# Mutating a nanobody against DNA-binding protein HU

The target is DNA-binding protein HU from Furfurilactobacillus siliginis.

Target sequence: MENKTTKKELVKQVATTTKVSQATTASIVNALLEQIGDELAAGRTVEIRRFGTFSAYTNKKRIVNNINGEQVTVPEHQLAKYRCGSGVREKLNK

Starting nanobody, numbered sequentially along the chain: QVQLQESGGGLVQSGGSLRLSCAASRNISSLFSMGWYRQAPGNQRELVASIYSDGNTLYVDSVKGRFTISRDIAENTVYLQMNSLNPEDTAVYYCKGSELGNGGLYYYWGKGTQVTVSS

This is the structural model for those sequences.
């Protein structure tokens, strides 16, 4: 059983709390997420004070063995990471 | 729904220039963003440049200073001026539009235009 909260559920809760329609809330949330993705793709770090930092890094080309012992090349690619900020850390360690 | 049509691709020698155009079927000022992506054989499609509804632009590092994204709202057209081209710029270039809608973002893609830079 997966214990997770989806974007739709977050939007619903935020819309209720802020008294803003779900449609408007979803639009703003989606635009924010799109902008973060664009910034990371452009090689920039996204810092949201107290929440945390998103950054991109390059995962270098590797050669690995598959379950058959055959060598397979994993090409160089970029990944993103999140580093939690003080506000989130406080909530997790209350 | 927005239809996007790219043009301006072709074969150019290293150091040369090309200007890509992307004509949109309706008012581009109402879109959240428009931009250019490129895909070389064997690679994933990658962002090149974006222009947002307020006119702000964003470029990936590999093209900064060489490429310029711009738009002509009256003509519903977005441009990518590509200068100082090198063989690593060889790719299919795609125009993308993003529209904020009820409950999500809608993405629109053109069919792509080939840019080939010879050494």
């Amino acid at each position: 059983m997966e214990n997770k909260t989806t974007k739709k559920e977050l939007v619903k809760q935020v819309a209720t709390t802020t008294k803003v329609s779900q449609a408007t809330t979803a639009s703003i949330v989606n635009a924010l997420l799109e902008q973060i993705g664009d910034e990371l793709a452009a090689g920039r770090t996204v810092e949201i004070r107290r929440f945390g930092t998103f950054s991109a890094y390059t995962n270098k080309k590797r050669i690995v063995n598959n379950i058959n012992g055959e060598q397979v090349t994993v090409p160089e690619h970029q990944l993103a990471k999140y580093r939690c900020g003080s506000g989130v850390r406080e909530k997790l360690n209350k | 729904q927005v239809q996007l049509q790219e043009s301006g691709g072709g074969l150019v020698q290293s150091g040369g220039s090309l200007r890509l155009s992307c004509a949109a079927s309706r008012n581009i000022s109402s879109l959240f963003s428009m931009g250019w992506y490129r895909q070389a054989p064997g690679n994933q499609r990658e962002l090149v440049a974006s222009i947002y509804s307020d006119g702000n632009t964003l470029y990936v590092d590999s093209v900064k200073g060489r490429f310029t994204i711009s738009r002509d709202i009256a003509e519903n057209t977005v441009y990518l001026q590509m200068n100082s081209l090198n063989p690593e710029d060889t790719a299919v270039y795609y125009c993308k539009g993003s529209e904020l809608g009820n409950g999500g973002l809608y993405y629109y893609w053109g069919k792509g235009t080939q840019v080939t830079v010879s050494s």

Every structure and outcome below is a computed prediction, with no laboratory measurement behind it.

1. With L58→R in CDR2, the binder's predicted hold on the target loosens. Neither this variant nor the starting design can be placed reliably on the target, so contacts offer no explanation. The starting design remains the template, the best design so far.

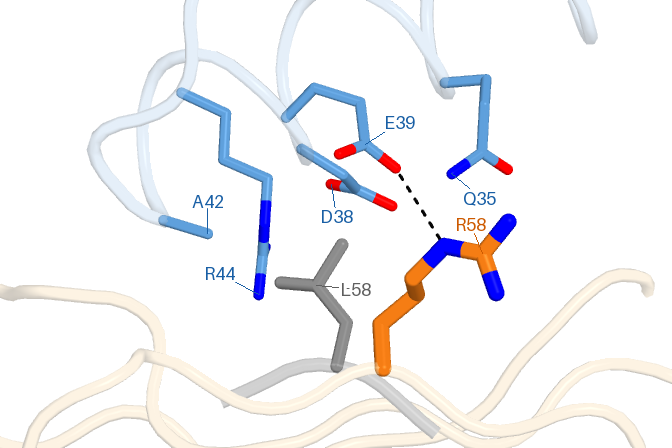
L58→R near target Q35, D38, E39, A42 and R44, with the old side chain gray, the new one orange and target residues blue. In every panel, a dashed line is a polar contact in that particular model; only those that persist from model to model count as bonds in the text.

2. F32→Y in CDR1 improves predicted target engagement. The binder now settles into a defined pose, with Y32 resting against target A31 and E34 and hydrogen bonding to Q35. Tyrosine adds only a hydroxyl to the ring, so this polar group probably helps fix the orientation. The variant becomes the template.

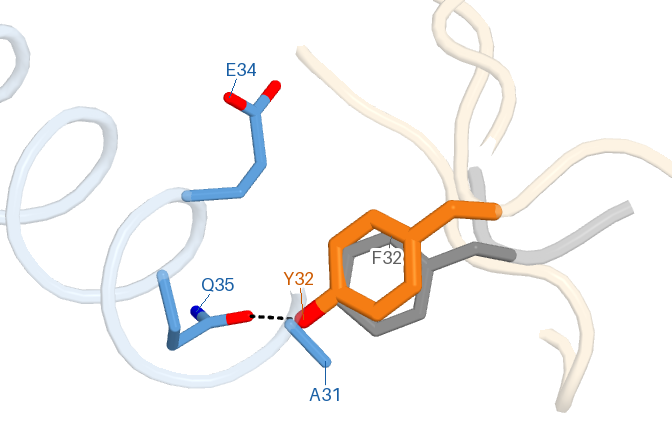
F32→Y with target A31, E34 and Q35.

3. With Y52→N in CDR2, the binder is expected to bind much less tightly. Y52 lies against target Q35 and hydrogen bonds to D38, whereas the variant has no dependable pose. Asparagine is polar but probably too short to do both jobs. Y52 stays.

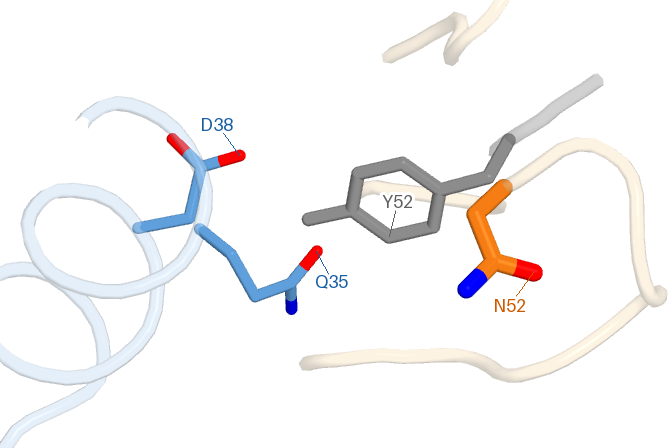
Y52→N with target Q35 and D38.

4. With L100→I in CDR3, the modelled hold tightens. Leucine touches target N30 and A31; isoleucine also reaches S27, and the binder's L105 gains contact with N30. The two side chains are equal in size, so branching nearer the backbone seems to fit this stretch of helix better. I100 enters the template.

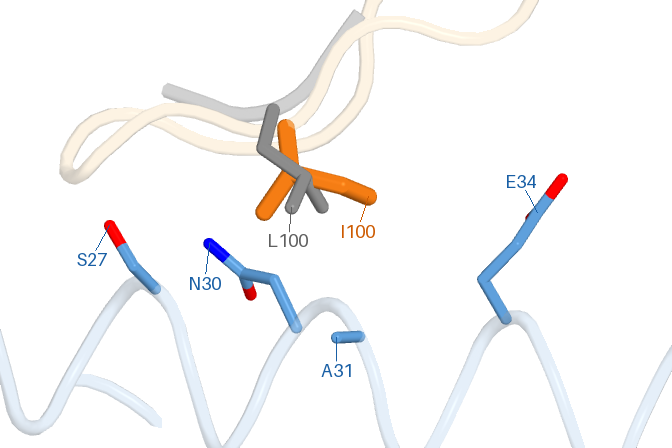
L100→I with target S27, N30, A31 and E34.

5. G101→S in CDR3 leaves predicted engagement comparable to the template's. The backbone hydrogen bond from position 101 to target N30 disappears, as does the contact of binder N102 with target A23. In exchange, the binder's G103 backbone bonds to N30 and its K96 forms a salt bridge with target E34. The gains and losses appear to cancel, and the template keeps G101.

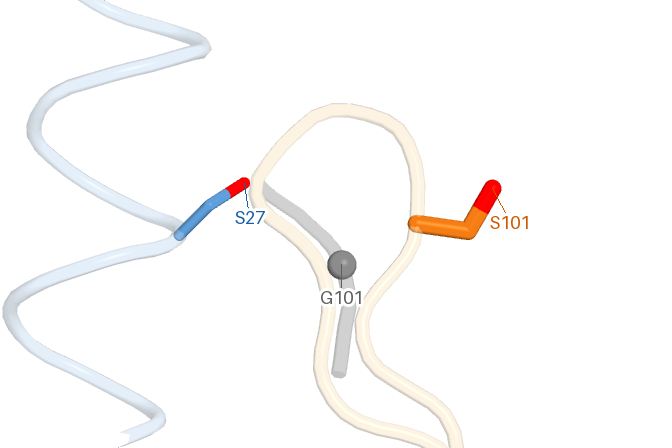
G101→S with target S27.

6. With Y32→F, I100→Y and L105→F, the binder is expected to bind less tightly. F32 keeps its packing but cannot hydrogen bond to target Q35. In CDR3, Y100 bonds to target N30 and the S27 backbone while leaving A31, which F105 now touches. The binder also loses the bond from S98 to target E34, and G103 again replaces G101 at N30. New contacts evidently do not guarantee a gain, though no single mutation can be blamed. None is kept.

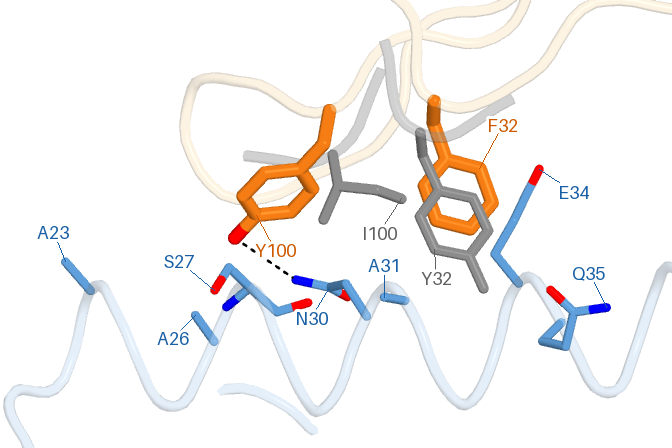
I100→Y and Y32→F with target S27, N30, A31, E34 and Q35.

7. With S98→V, G104→R and Y107→W, all in CDR3, the predicted hold tightens. V98 trades serine's hydrogen bond to target E34 for packing, and the binder's K96 gains a salt bridge to that glutamate. W107 packs and bonds to E34 as tyrosine did, while R104 only grazes target N30. The contacts of binder G101 with N30 and N102 with A23 are lost. Enclosing E34 while pairing its charge may explain the gain, but the mutations are not separated. All three enter the template.

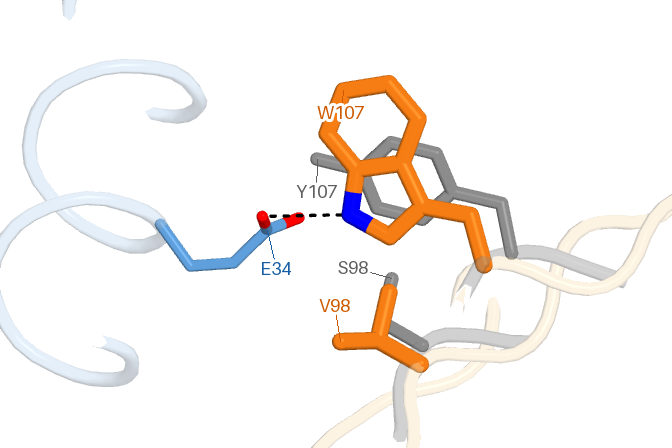
Y107→W and S98→V with target E34.

8. Together, L58→I and Y59→S in CDR2 and R104→T in CDR3 sharply reduce predicted engagement. No reliable pose remains. In the template, L58 lies against target D38 and A42, whereas Y59 and R104 only brush the target. Disturbed packing at 58 is therefore a plausible cause, although unproven. The template is unchanged.

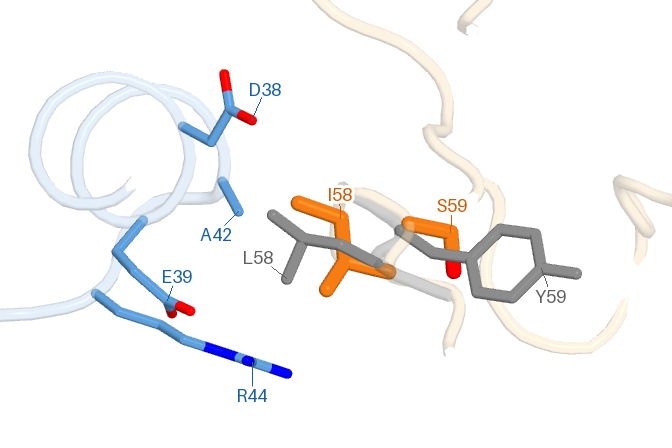
L58→I and Y59→S, laid onto the template's pose, with target D38, E39, A42 and R44.

9. With Y32→P, G101→S and G103→H, the binder is expected to bind far less tightly. The pose becomes uncertain. Proline removes the ring that meets target A31, E34 and Q35, and histidine adds bulk where G103 skims the helix from A23 to N30. Either could be responsible; G101→S is a weaker suspect, having been neutral in an earlier template. All are discarded.

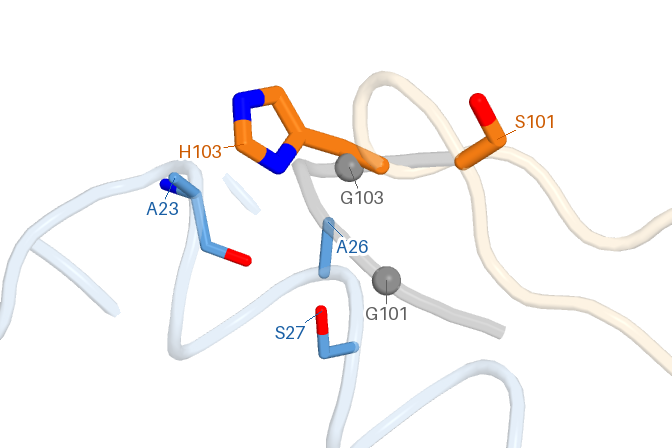
G103→H and G101→S with target A23, A26 and S27.

10. With Y52→H, the computed hold loosens. In the current template, Y52 hydrogen bonds to both target Q35 and D38 and packs against Q35. Histidine retains only the bond to Q35, probably because its smaller ring cannot span both residues. A new bond from binder Y32 to the target's A31 backbone does not make up the difference, and Y52 stays.

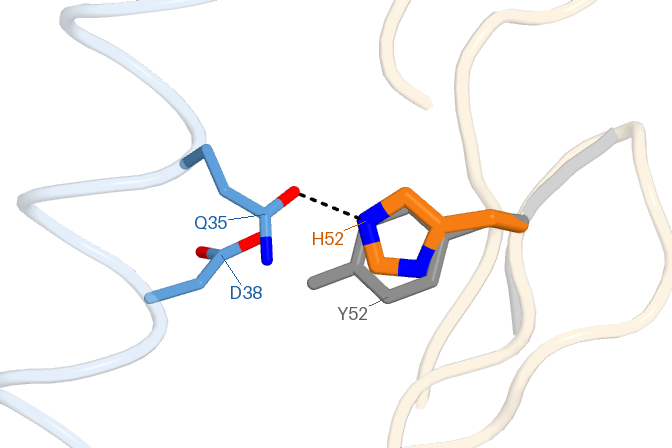
Y52→H with target Q35 and D38.

11. Y32→I greatly reduces predicted engagement. The variant cannot be placed with confidence. Isoleucine offers neither a flat ring to lay over target A31 and E34 nor a polar tip for Q35, which suggests that hydrophobicity alone is insufficient here. Y32 is retained.

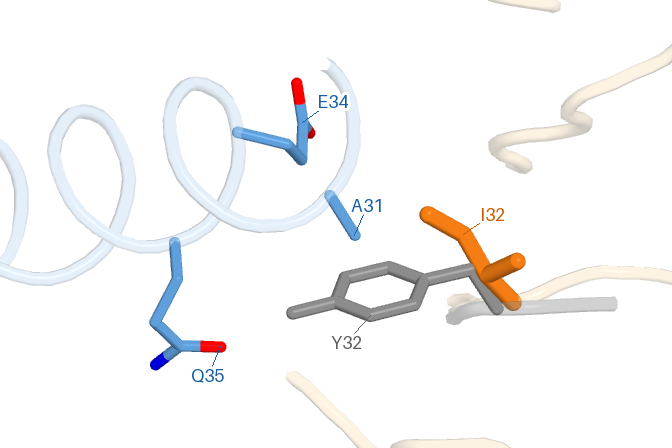
Y32→I with target A31, E34 and Q35.

12. With V98→P, the binder is expected to bind much less tightly. Valine packs against target E34, while the proline variant lacks a reliable pose. Proline restricts the backbone and removes its amide hydrogen, so it may distort the base of CDR3. V98 stays.

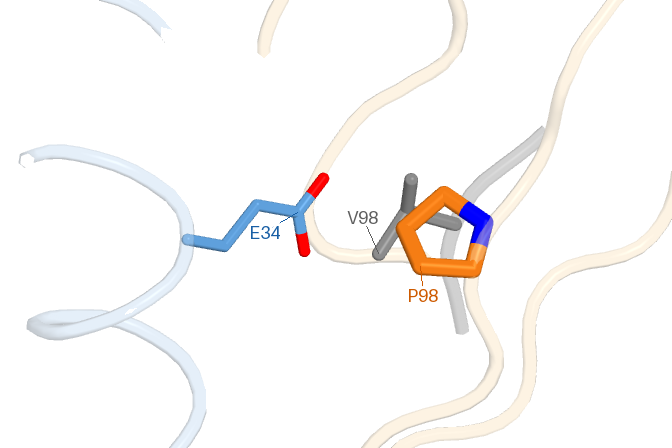
V98→P with target E34.

13. With Y52→I, the predicted hold loosens greatly. Isoleucine makes only glancing contact with target Q35, and its side chain cannot hydrogen bond to Q35 or D38. A short hydrocarbon appears poorly suited to this polar patch. The template keeps Y52.

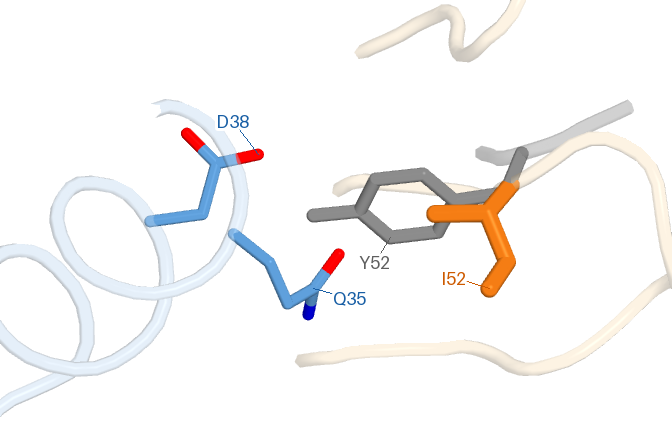
Y52→I with target Q35 and D38.

14. The combination of D54→N in CDR2 with G101→R and W107→Y in CDR3 improves predicted engagement. Neither N54 nor R101 touches the target consistently, and Y107 packs and bonds to target E34 just as tryptophan did. The binder's G103 backbone gains a hydrogen bond to target N30. A better-seated loop could contribute, as could a more positive binder facing an acidic patch, but the contacts do not settle the cause. All three mutations are carried forward.

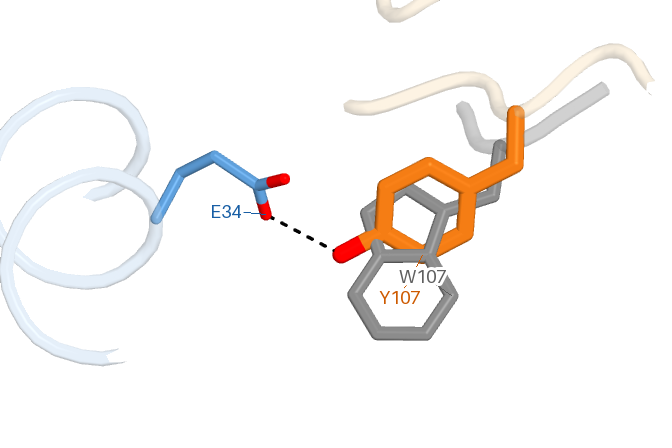
W107→Y with target E34.

15. With V98→H, the binder is expected to bind far less tightly. Histidine still touches target E34, but the binder's Y32 no longer packs against that residue and K96 loses its salt bridge to it. The larger ring seems to crowd out its neighbours, preserving its own contact at their expense. V98 is retained.

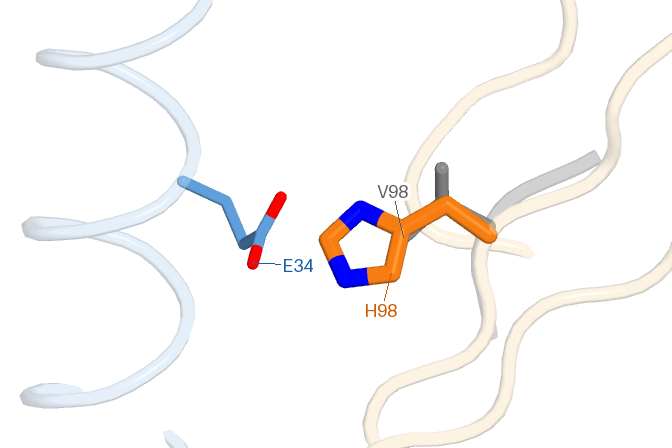
V98→H with target E34.

16. With Y32→F, L58→Q and G103→Y, the modelled hold loosens markedly. F32 loses the bond to target Q35. Q58 exchanges packing on target D38, E39 and A42 for hydrogen bonds to E39 and R44. Y103 reaches target Q22 and A26 but gives up glycine's backbone bonds to S27 and N30, while binder N102 picks up contacts with A23 and S27. The new interactions apparently cannot replace the old, though each mutation's share is unknown. The template stands.

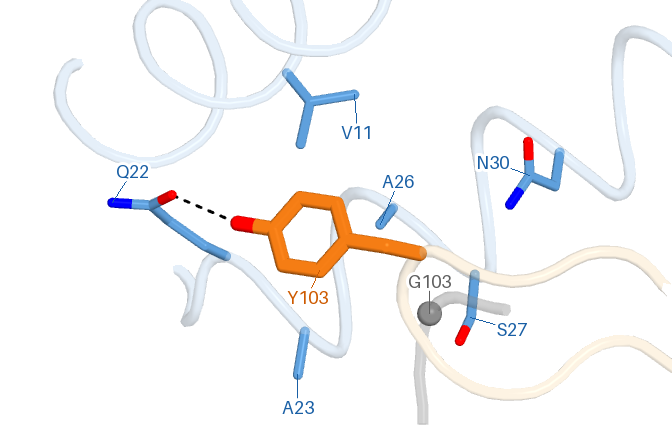
G103→Y with target Q22, A23, A26, S27 and N30.

17. Y32→K reduces predicted engagement. Lysine still lies against target A31 and E34 and hydrogen bonds to Q35, so the contacts alone do not explain the decline. A flexible chain may simply hold this arrangement less well than a rigid ring. Y32 stays.

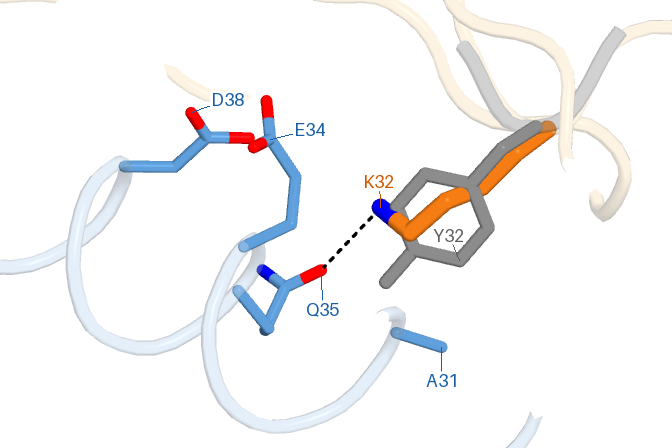
Y32→K with target A31, E34, Q35 and D38.

18. With Y52→R, the binder is expected to bind much less tightly. Arginine preserves both packing and hydrogen bonding at target Q35 but makes no bond to D38, despite its complementary charge. Geometry seems to matter more than charge at this position, and Y52 is kept.

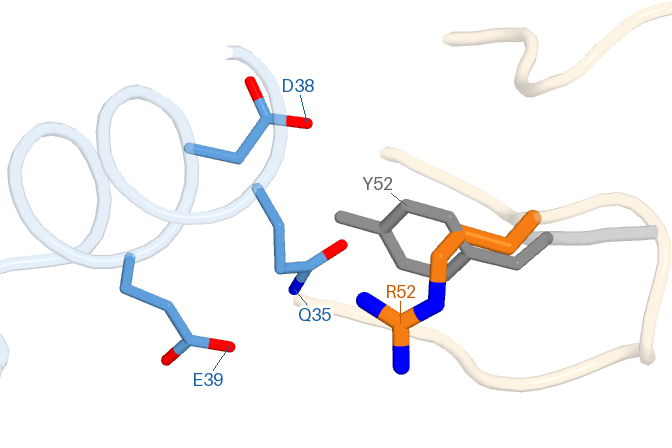
Y52→R with target Q35, D38 and E39.

19. With S50→T and Y52→T in CDR2 and I100→Q in CDR3, the predicted hold loosens greatly. The binder shifts on the target. T50, like serine, only grazes target D38, and T52 makes no lasting contact. Q100 bonds to target N30 and the S27 backbone but no longer packs against N30 or A31, and binder G103 loses its bond to S27. Earlier single substitutions make the loss of Y52 a likely contributor. None of the three is kept.

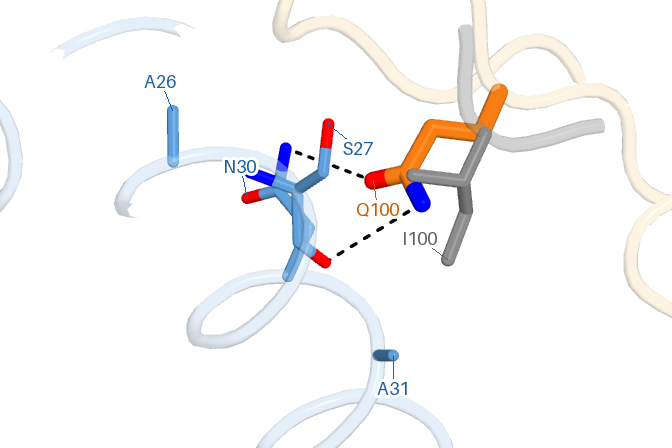
I100→Q with target A26, S27, N30 and A31.

The best design is variant 14, which differs from the start by F32→Y, D54→N, S98→V, L100→I, G101→R and G104→R. It is predicted to bind far better than the starting nanobody, although confidence in its modelled interface is only moderate.

Final sequence: QVQLQESGGGLVQSGGSLRLSCAASRNISSLYSMGWYRQAPGNQRELVASIYSNGNTLYVDSVKGRFTISRDIAENTVYLQMNSLNPEDTAVYYCKGVEIRNGRLYYYWGKGTQVTVSS

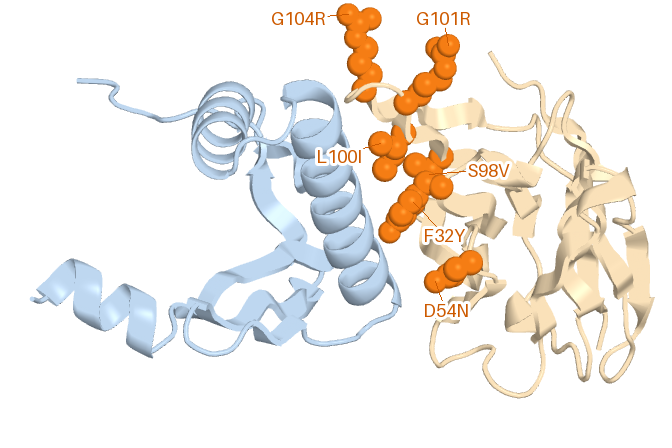
The final complex, with the target pale blue, the binder pale orange and side chains that differ from the start as orange spheres.

The predictions favor a binder that covers the target's helical surface from S27 to A42, combining close packing with well-placed polar groups. Tyrosines at binder positions 32 and 52 have the strongest support: Y32 covers target A31 and E34 and bonds to Q35, while Y52 links Q35 and D38. Every replacement tried for either tyrosine, alone or in combination, fares worse.

Around target E34, the favored arrangement is a salt bridge from binder K96, a compact valine at 98, and tyrosine or tryptophan at 107. Isoleucine is preferred at binder position 100, against target S27, N30 and A31. Glycine at 103 appears to let the loop backbone bond to S27 and N30, though it is changed only in combinations. At the other end, the binder's L58 and framework L47 pack around target A42. Framework K64 sits near the like-charged target R44, a possible liability that remains untested.

The predictions argue against proline or histidine at 98, against replacing either key tyrosine merely to supply charge or hydrophobicity, and, less firmly, against bulk at 103 or trading the packing at 58 and 100 for extra hydrogen bonds.